The surface this binder covers is a face of β-strands with an adjoining loop, where methionines, branched hydrophobic side chains and tyrosines lie among charged residues. It belongs to small ribosomal subunit protein bS6 from Candidatus Gottesmanbacteria, and the binder is an antibody Fv. Every structure and binding outcome here is computed, and nothing is measured.

Target: MQRKYELMLVLRPDFGIEEKPIREFVKKVSGDREVVELTIMGKKRLAYTIKKQTEGVYVAVTIAGPALKVVELEKQFKQGTDVLRYLLIVKE

Starting Fv: VH: QVQLVQSGAEVKKPGASVKVSCKAFGYTFTDYAIHWVRQAPGQGLEWVGWILPEDGETKYAQKFQGRVTMTRDTSISTAYMELSRLRSDDTAVYYCARAPRLDILIYFDVWGQGTMVTVSS VL: DIQMTQSPSSVSASVGDRVTIACRASQDIYFFLNWYQQRPGKAPQLLIYAARKLQSGVPSRFSGSGSGTDFTLTINSLQPEDFATYYCQQSLDQLLTFGGGTKLEIK

Folding the sequences together gives this model.
Amino acid sequence: MQRKYELMLVLRPDFGIEEKPIREFVKKVSGDREVVELTIMGKKRLAYTIKKQTEGVYVAVTIAGPALKVVELEKQFKQGTDVLRYLLIVKE
Amino acid sequence: QVQLVQSGAEVKKPGASVKVSCKAFGYTFTDYAIHWVRQAPGQGLEWVGWILPEDGETKYAQKFQGRVTMTRDTSISTAYMELSRLRSDDTAVYYCARAPRLDILIYFDVWGQGTMVTVSS
Amino acid sequence: DIQMTQSPSSVSASVGDRVTIACRASQDIYFFLNWYQQRPGKAPQLLIYAARKLQSGVPSRFSGSGSGTDFTLTINSLQPEDFATYYCQQSLDQLLTFGGGTKLEIK
């Protein structure tokens, strides 16, 4: 049951753009899955205001491994304040 | 059931203004942005701008800045686009379209039927 | 502004053919690309968002691929209702832009 995903994250703007904290966060989100590719797109102005924020840190991730359960992913994001929005795309 | 219904065709002279309406049905009006996109006869799609119905915030393409005004009336779930100082090259079909407000990318999942605006000298 | 270039500007094809339409961005837009279909006399309709995600109700013969600057819409086994104009649209920048369109005509 191996799957490949593309995940876009929009993090709170004061999360910073340094790779180490972002990679640690992404590893936490990916769990038992491999982070195949990580791109820090930087701090960008949001198209619309989200949770009173006008900017966010955009991170694109390719993850491979066991199937993700969307409910578990949403639970992780709701527990923290780091993720403003996400988009998950199944590649395979 | 979800739909956007636009006002009827308009014929205007150069220098006039036009106001096109877009009424939303079947969804929570304030959960979506309303975008305006136009299409000149035989031409491609051109983005004009957006409005957020909840607070009235707007963003306009630079080409239209100073000539376009977007408004809304949340009590009747209706968005409006007014274009002033019309020129013959403003002749186009004007579409409204909705985009989910809380997604990280903008895509237009429901479109109005379009409003033909003809500007003739 | 991010410029979007579509190619070809038109293509003639027969029912049953496989058609590929290209879209190129002037800068890296990652997967922030959408595809729309516009049948003659009708409003555009969303086909694909986020480069490859199929909108609900869109037939599986449509697929999207690509990331970065080069994107492709593929239609497998063309049907009569697929003769239309197709537009790509970037949504990375606040100032949205469309490609110039690709008109798909019956041969």
């Amino acid at each position: 049951m191996q799957r490949k995903y593309e995940l876009m994250l929009v993090l709170r703007p004061d999360f910073g753009i340094e790779e180490k904290p972002i990679r640690e966060f992404v590893k936490k989100v990916s769990g038992d899955r491999e982070v195949v590719e990580l791109t820090i797109m930087g701090k960008k102005r949001l198209a619309y205001t989200i949770k009173k924020q006008t900017e966010g840190v955009y991170v694109a991730v390719t993850i491979a491994g066991p199937a993700l359960k969307v409910v578990e992913l949403e639970k992780q994001f709701k527990q923290g304040t780091d993720v403003l929005r996400y988009l998950l795309i199944v590649k395979e | 059931q979800v739909q956007l219904v636009q006002s009827g065709a308009e014929v205007k002279k150069p220098g006039a203004s036009v106001k096109v309406s877009c009424k939303a049905f079947g969804y929570t009006f304030t959960d979506y942005a309303i975008h305006w996109v136009r299409q000149a006869p035989g031409q491609g799609l051109e983005w004009v701008g957006w409005i957020l119905p909840e607070d009235g915030e707007t963003k306009y393409a630079q080409k239209f800045q100073g000539r376009v005004t977007m408004t809304r009336d949340t009590s009747i779930s209706t968005a409006y686009m007014e274009l002033s100082r019309l020129r013959s090259d403003d002749t186009a079909v004007y579409y409204c379209a909705r985009a989910p407000r809380l997604d990280i990318l903008i895509y237009f999942d429901v479109w109005g039927q379009g409003t033909m605006v003809t500007v003739s000298s | 502004d991010i410029q979007m270039t579509q190619s070809p500007s038109s293509v003639s094809a027969s029912v049953g053919d496989r058609v590929t339409i290209a879209c190129r961005a002037s800068q890296d837009i990652y997967f922030f690309l959408n595809w729309y279909q516009q049948r003659p006399g009708k409003a555009p309709q969303l086909l694909i968002y986020a480069a490859r995600k199929l909108q609900s109700g869109v037939p599986s013969r449509f697929s999207g691929s690509g990331s970065g600057t080069d994107f492709t819409l593929t239609i497998n086994s063309l049907q009569p209702e697929d003769f239309a104009t197709y537009y790509c649209q970037q949504s990375l920048d606040q100032l949205l832009t469309f490609g110039g369109g690709t008109k798909l005509e019956i041969k």

Numbering runs sequentially along each chain. Binder residues are marked VH or VL, and unmarked residues are the target's. Each candidate is compared with the baseline, the best design so far.

Candidate 1 is VH Y107W, at a CDR-H3 tyrosine with no consistent target contact. Predicted affinity falls. The complex cannot be modelled reliably, so contacts offer no explanation.

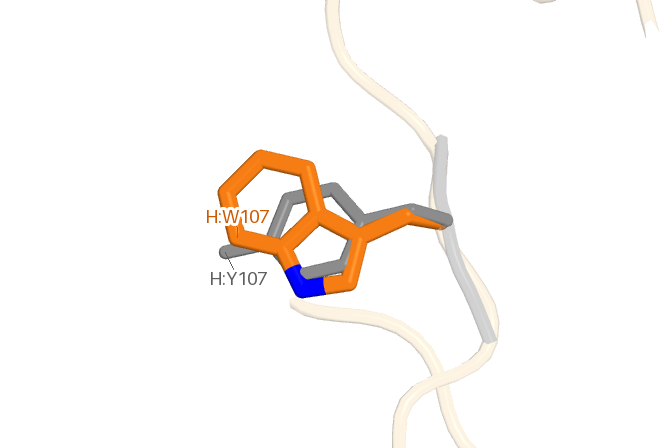
VH Y107W is overlaid on the baseline pose, old side chain gray and new orange, with no target residue (blue in other close-ups) near enough to draw. Here and below, any dashes link polar atoms that lie close in one sampled model; a bond that most other predictions lack is treated as absent in the text.

Candidate 2 combines VH A33W/I106V with VL F32V/R52K. VH A33 touches Y48, VH I106 touches A47 and Y48, and VL F32 lies against M8 and Y58. VL R52 forms a salt bridge with E6 but sits near the positive K91. Predicted affinity falls sharply, and no dependable pose emerges. Tryptophan may crowd Y48, though any of the four could be responsible.

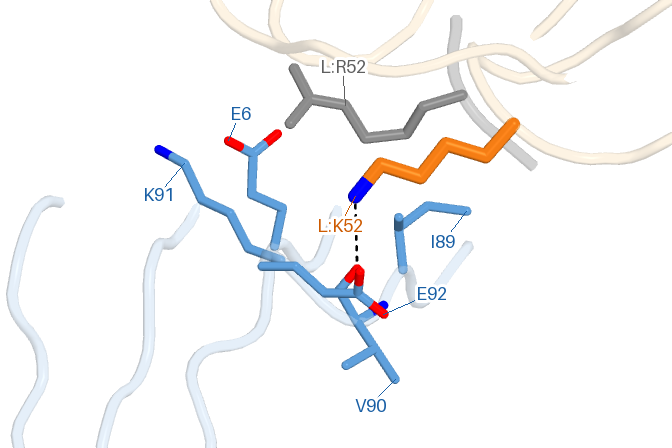
VL R52K is shown with target E6, I89 and K91.

Candidate 3, VH W50M, changes a CDR-H2 tryptophan that rests against Y48. Predicted affinity decreases. The new contacts are uncertain, but a flexible methionine plausibly supports a tyrosine less well than a broad ring does.

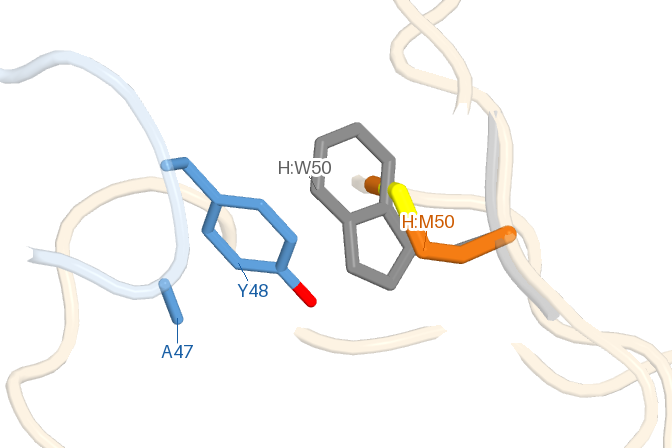
VH W50M is overlaid on the baseline pose beside target A47 and Y48.

Candidate 4 pairs VH I106F with VL L92D. The isoleucine contacts A47 and Y48, and the CDR-L3 leucine contacts K44. A large decrease in predicted affinity follows, with the binding geometry unresolved. Added bulk or the cost of burying a carboxylate may outweigh any attraction to K44.

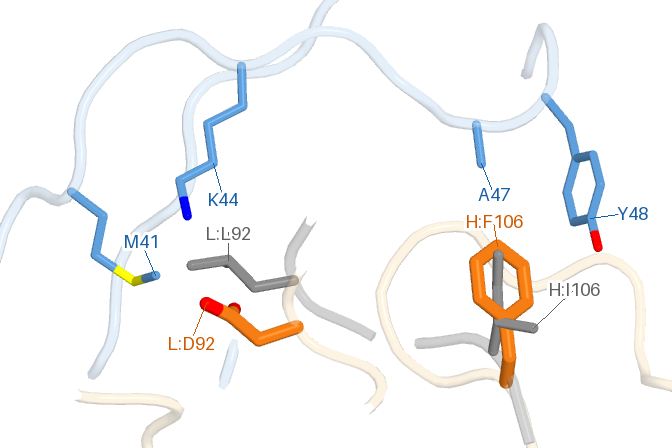
VH I106F and VL L92D appear with target M41, K44, A47 and Y48.

Candidate 5, VH L52W, enlarges another CDR-H2 neighbour of Y48. Predicted affinity falls, and the Fv has no clear placement. Perhaps there is too little room for a second tryptophan here.

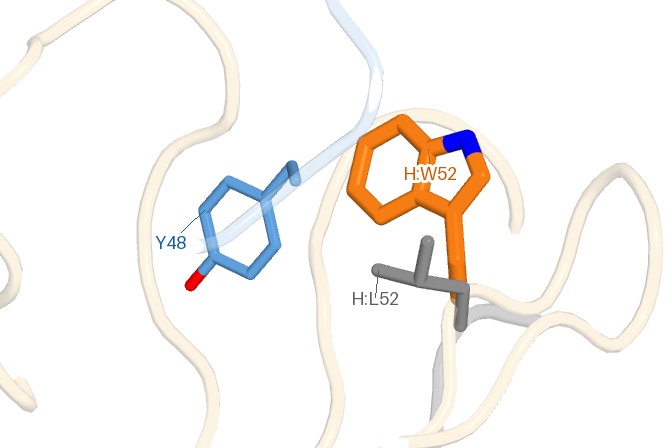
VH L52W is shown beside target Y48.

In candidate 6, VL Y30L replaces a CDR-L1 tyrosine lying across T39 and M41. Predicted affinity decreases. No trustworthy pose results, though leucine may be too short to span both residues.

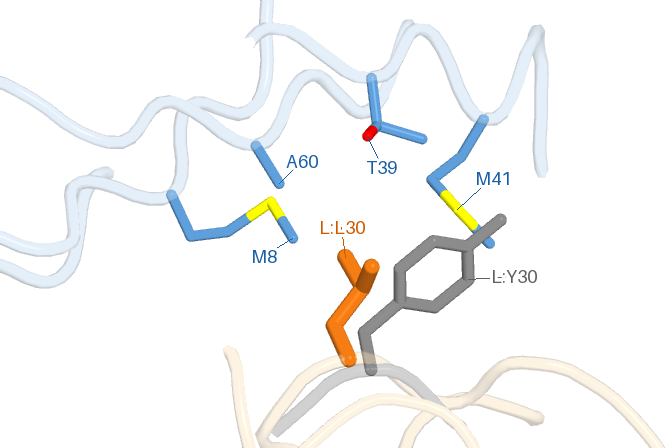
VL Y30L appears with target M8, T39, M41 and A60.

Candidate 7 joins VH D103K to VL R52N. The aspartate has no regular partner, while the arginine pairs with E6 near K91. Predicted affinity falls, and the model is too uncertain to separate the two charge changes. The starting Fv remains the baseline.

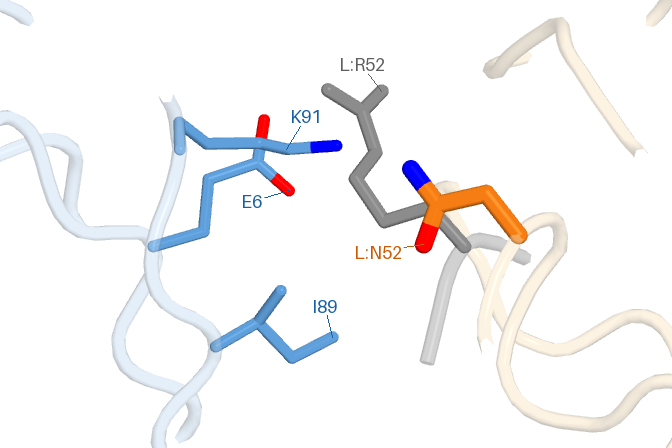
VL R52N is shown with target E6, I89 and K91.

Candidate 8 carries VH R101P/D103S/I104P and VL L92W. In CDR-H3, VH R101 grazes Y48 and T49, VH D103 lacks a lasting contact, and VH I104 covers M8, V10, R85 and L87. VL L92 meets K44. Predicted affinity rises sharply, and this becomes the baseline.

VH P101 now rests on Y48 and hydrogen-bonds through its backbone to R85. VH S103 only brushes the target, while VH P104 adds Y86 to the isoleucine's partners. The unchanged VH L102 trades its R85 contacts for a backbone-to-backbone hydrogen bond with Y86. VL W92 spreads over M41, K44 and Y58, its backbone bonding to K44. The prolines probably stiffen the loop in a shape that suits the strand, and tryptophan offers more surface, but their contributions are not separated.

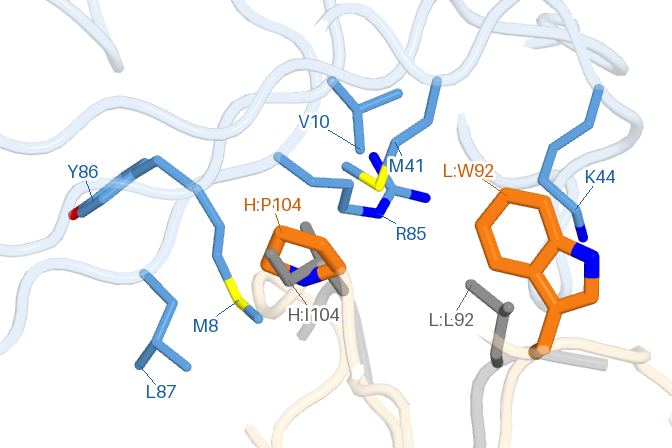
VH I104P and VL L92W appear with target M8, V10, M41, K44, R85, Y86 and L87.

Candidate 9 is VH L105I/I106V, where the leucine skims M8 and the isoleucine contacts A47 and Y48. Predicted affinity increases, so both replacements carry forward. VH I105 settles against M8, VH V106 keeps Y48, and VL Q94 exchanges an A47 contact for a hydrogen bond to the L46 backbone. A closer hydrophobic fit is the likely reason. VH I106V also occurs in candidate 2, a reminder that a combination's outcome need not apply to each member.

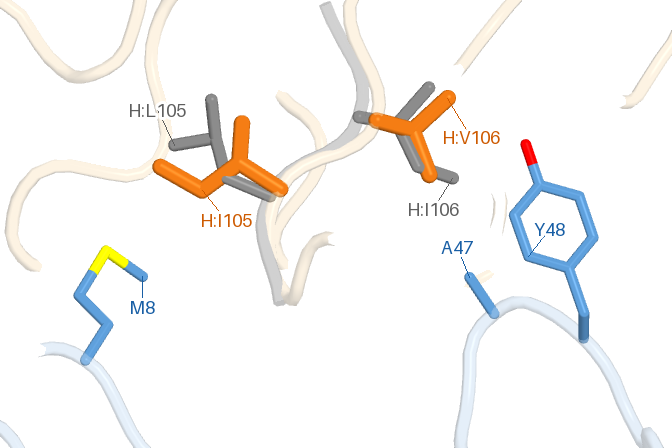
VH L105I/I106V is shown with target M8, A47 and Y48.

Candidate 10 combines VH E57Y with VL Y30L. The CDR-H2 glutamate hydrogen-bonds to T49, and the tyrosine spans T39 and M41. Predicted affinity falls. VH Y57 touches T49 without that bond, and VL L30 reaches only M41. Both losses may matter, and the second agrees with candidate 6.

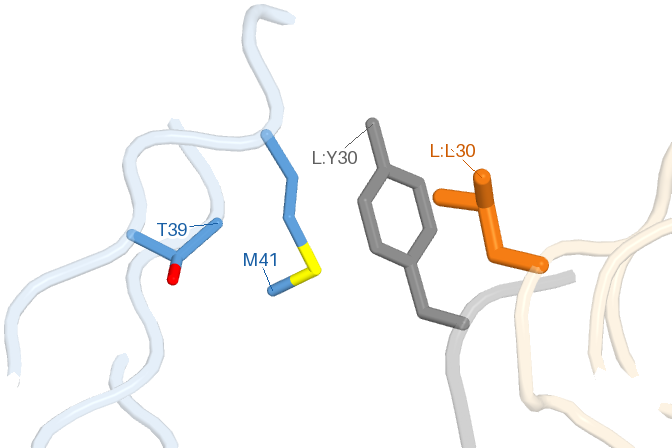
VL Y30L appears beside target T39 and M41.

Candidate 11 makes VH P104I and VL Q94T. The proline covers M8, V10 and R85 through L87, while the glutamine lies along R45 and bonds to the L46 backbone. The result is a decrease in predicted affinity. Isoleucine gains L9 and Y58 but loses L87, and the shorter threonine scarcely reaches the target. Either a looser loop or the missing bond could explain this.

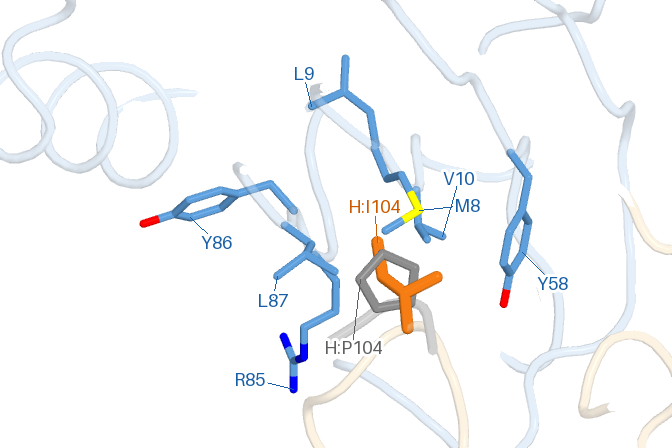
VH P104I is shown with target M8, L9, V10, Y58 and R85 through L87.

Candidate 12, VL F31K, changes a CDR-L1 phenylalanine touching M8 and A60. Predicted affinity rises, and the lysine joins the baseline. It forms a salt bridge with E6, which apparently more than repays the lost hydrophobic contact.

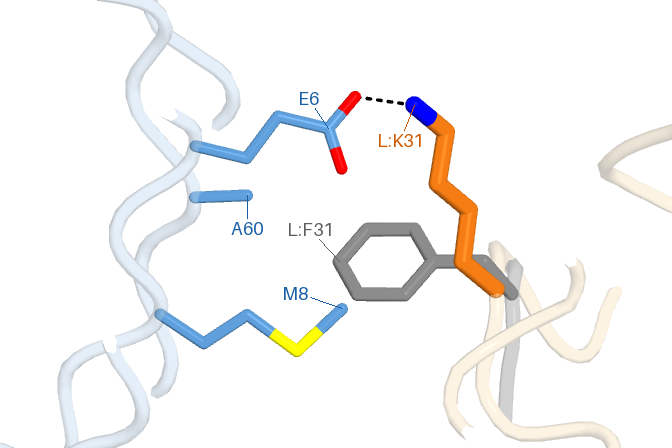
VL F31K appears with target E6, M8 and A60.

Candidate 13, VH A33V/P104Y, alters the CDR-H1 alanine against Y48 and the proline over M8, V10 and R85 through L87. Predicted affinity decreases steeply, leaving no credible pose. Both side chains grow, so crowding at either site is a reasonable guess.

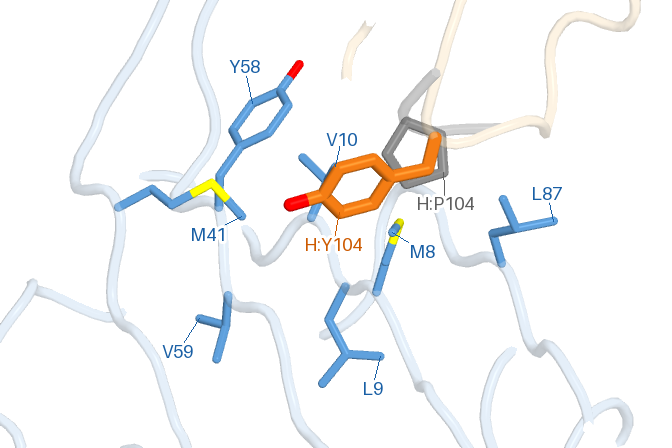
VH P104Y is shown among target residues including M8, V10, Y58 and L87.

Candidate 14 is VH A99P/S103I. The alanine lightly touches Y48, as the serine does R85 through L87. Predicted affinity falls. VH P99 stays marginal and VH I103 leans on L87, but VH P101 loses its Y48 contact and R85 bond, and VH L102 loses its Y86 bond. The replacements seem to shift the loop at their neighbours' expense.

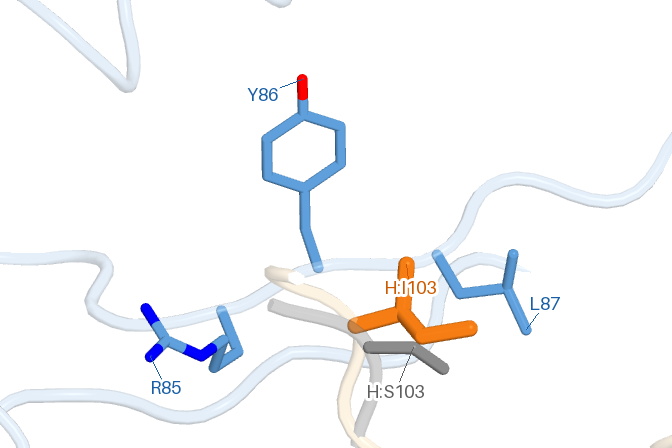
VH S103I appears with target R85, Y86 and L87.

Candidate 15 brings together VH H35L/E57T/I105V and VL F32I. VH H35 and VH E57 hydrogen-bond to Y48 and T49 respectively. VH I105 contacts M8 and L87, and VL F32 contacts M8, M41 and Y58. There is a large fall in predicted affinity. Both hydrogen bonds disappear, VH V105 hardly reaches its partners, and VL I32 keeps only M8. New contacts from VH W50 to A47 and VH L52 to T49 apparently cannot offset such widespread losses.

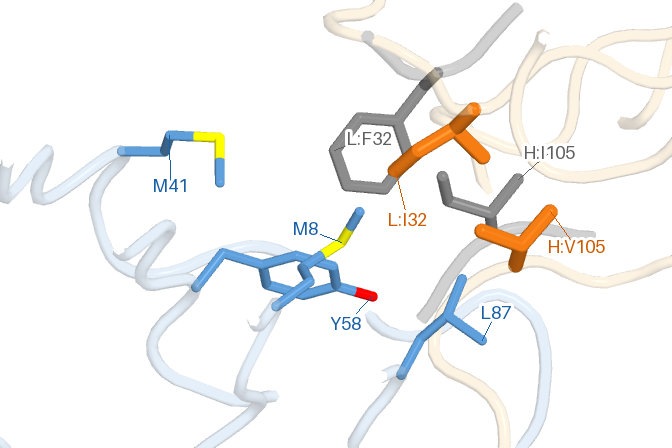
VL F32I and VH I105V are shown with target M8, M41, Y58 and L87.

Candidate 16 is VL R52F/K53A, in CDR-L2. In this baseline the arginine sits near K91 without a salt bridge to E6, and the lysine touches I89. Predicted affinity increases, and both replacements are kept. VL F52 lies against E6, I89 and K91, VL A53 retains I89, and framework VL Y49 also reaches I89, although VL K31 loses its salt bridge. Less repulsion and more packing probably act together, and the earlier lysine and asparagine at VL 52 offer no comparable ring.

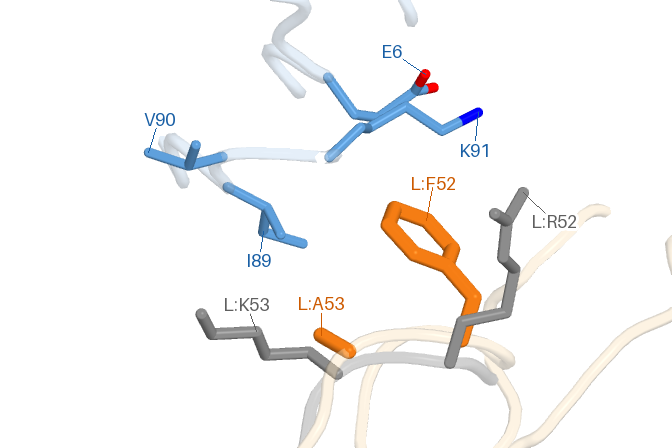
VL R52F/K53A appears with target E6, I89, V90 and K91.

Candidate 17, VH P104S, changes only the proline covering M8, V10 and R85 through L87. Predicted affinity falls sharply. Serine touches M8 and Y86 and hydrogen-bonds to their backbones, but gives up V10, R85 and L87. The new bonds seem a poor exchange for proline's nonpolar surface and rigidity.

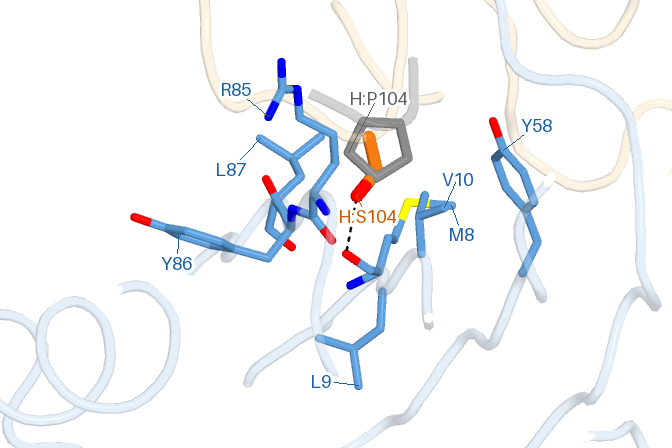
VH P104S is shown among target residues including M8, V10, Y86 and L87.

The best design is candidate 16, whose predicted affinity is far above that of the starting Fv. It carries VH R101P/D103S/I104P/L105I/I106V and VL F31K/R52F/K53A/L92W.

Final Fv: VH: QVQLVQSGAEVKKPGASVKVSCKAFGYTFTDYAIHWVRQAPGQGLEWVGWILPEDGETKYAQKFQGRVTMTRDTSISTAYMELSRLRSDDTAVYYCARAPPLSPIVYFDVWGQGTMVTVSS VL: DIQMTQSPSSVSASVGDRVTIACRASQDIYKFLNWYQQRPGKAPQLLIYAAFALQSGVPSRFSGSGSGTDFTLTINSLQPEDFATYYCQQSWDQLLTFGGGTKLEIK

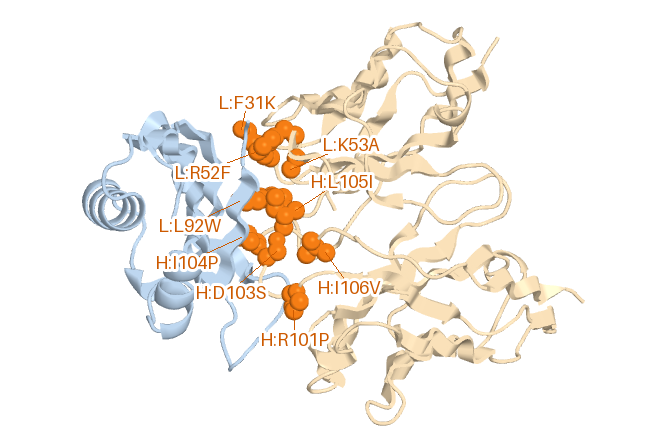
The final complex has the target in pale blue, the binder in pale orange and the changed side chains as orange spheres.

For this target, the predictions favor a compact, nonpolar CDR-H3 over M8, V10 and L87. VH P104 has the clearest support, accompanied by VH I105 and by backbone hydrogen bonds from VH P101 and VH L102 to R85 and Y86. Around Y48 they favor a mix of sizes: small VH A33, hydrogen-bonding VH H35, aromatic VH W50, and aliphatic VH L52 and VH V106.

In the light chain, they favor aromatic rings at VL 30, VL 32 and VL 92 around M41, with VL Q94 reaching the L46 backbone and VL F52 beside I89 and K91. Lysine is preferred to phenylalanine at VL 31, although it ends up near K91 without its salt bridge. The changes to avoid, on these predictions, are extra bulk around Y48, loss of those aromatic rings, and replacement of VH P104, even by a residue that adds hydrogen bonds.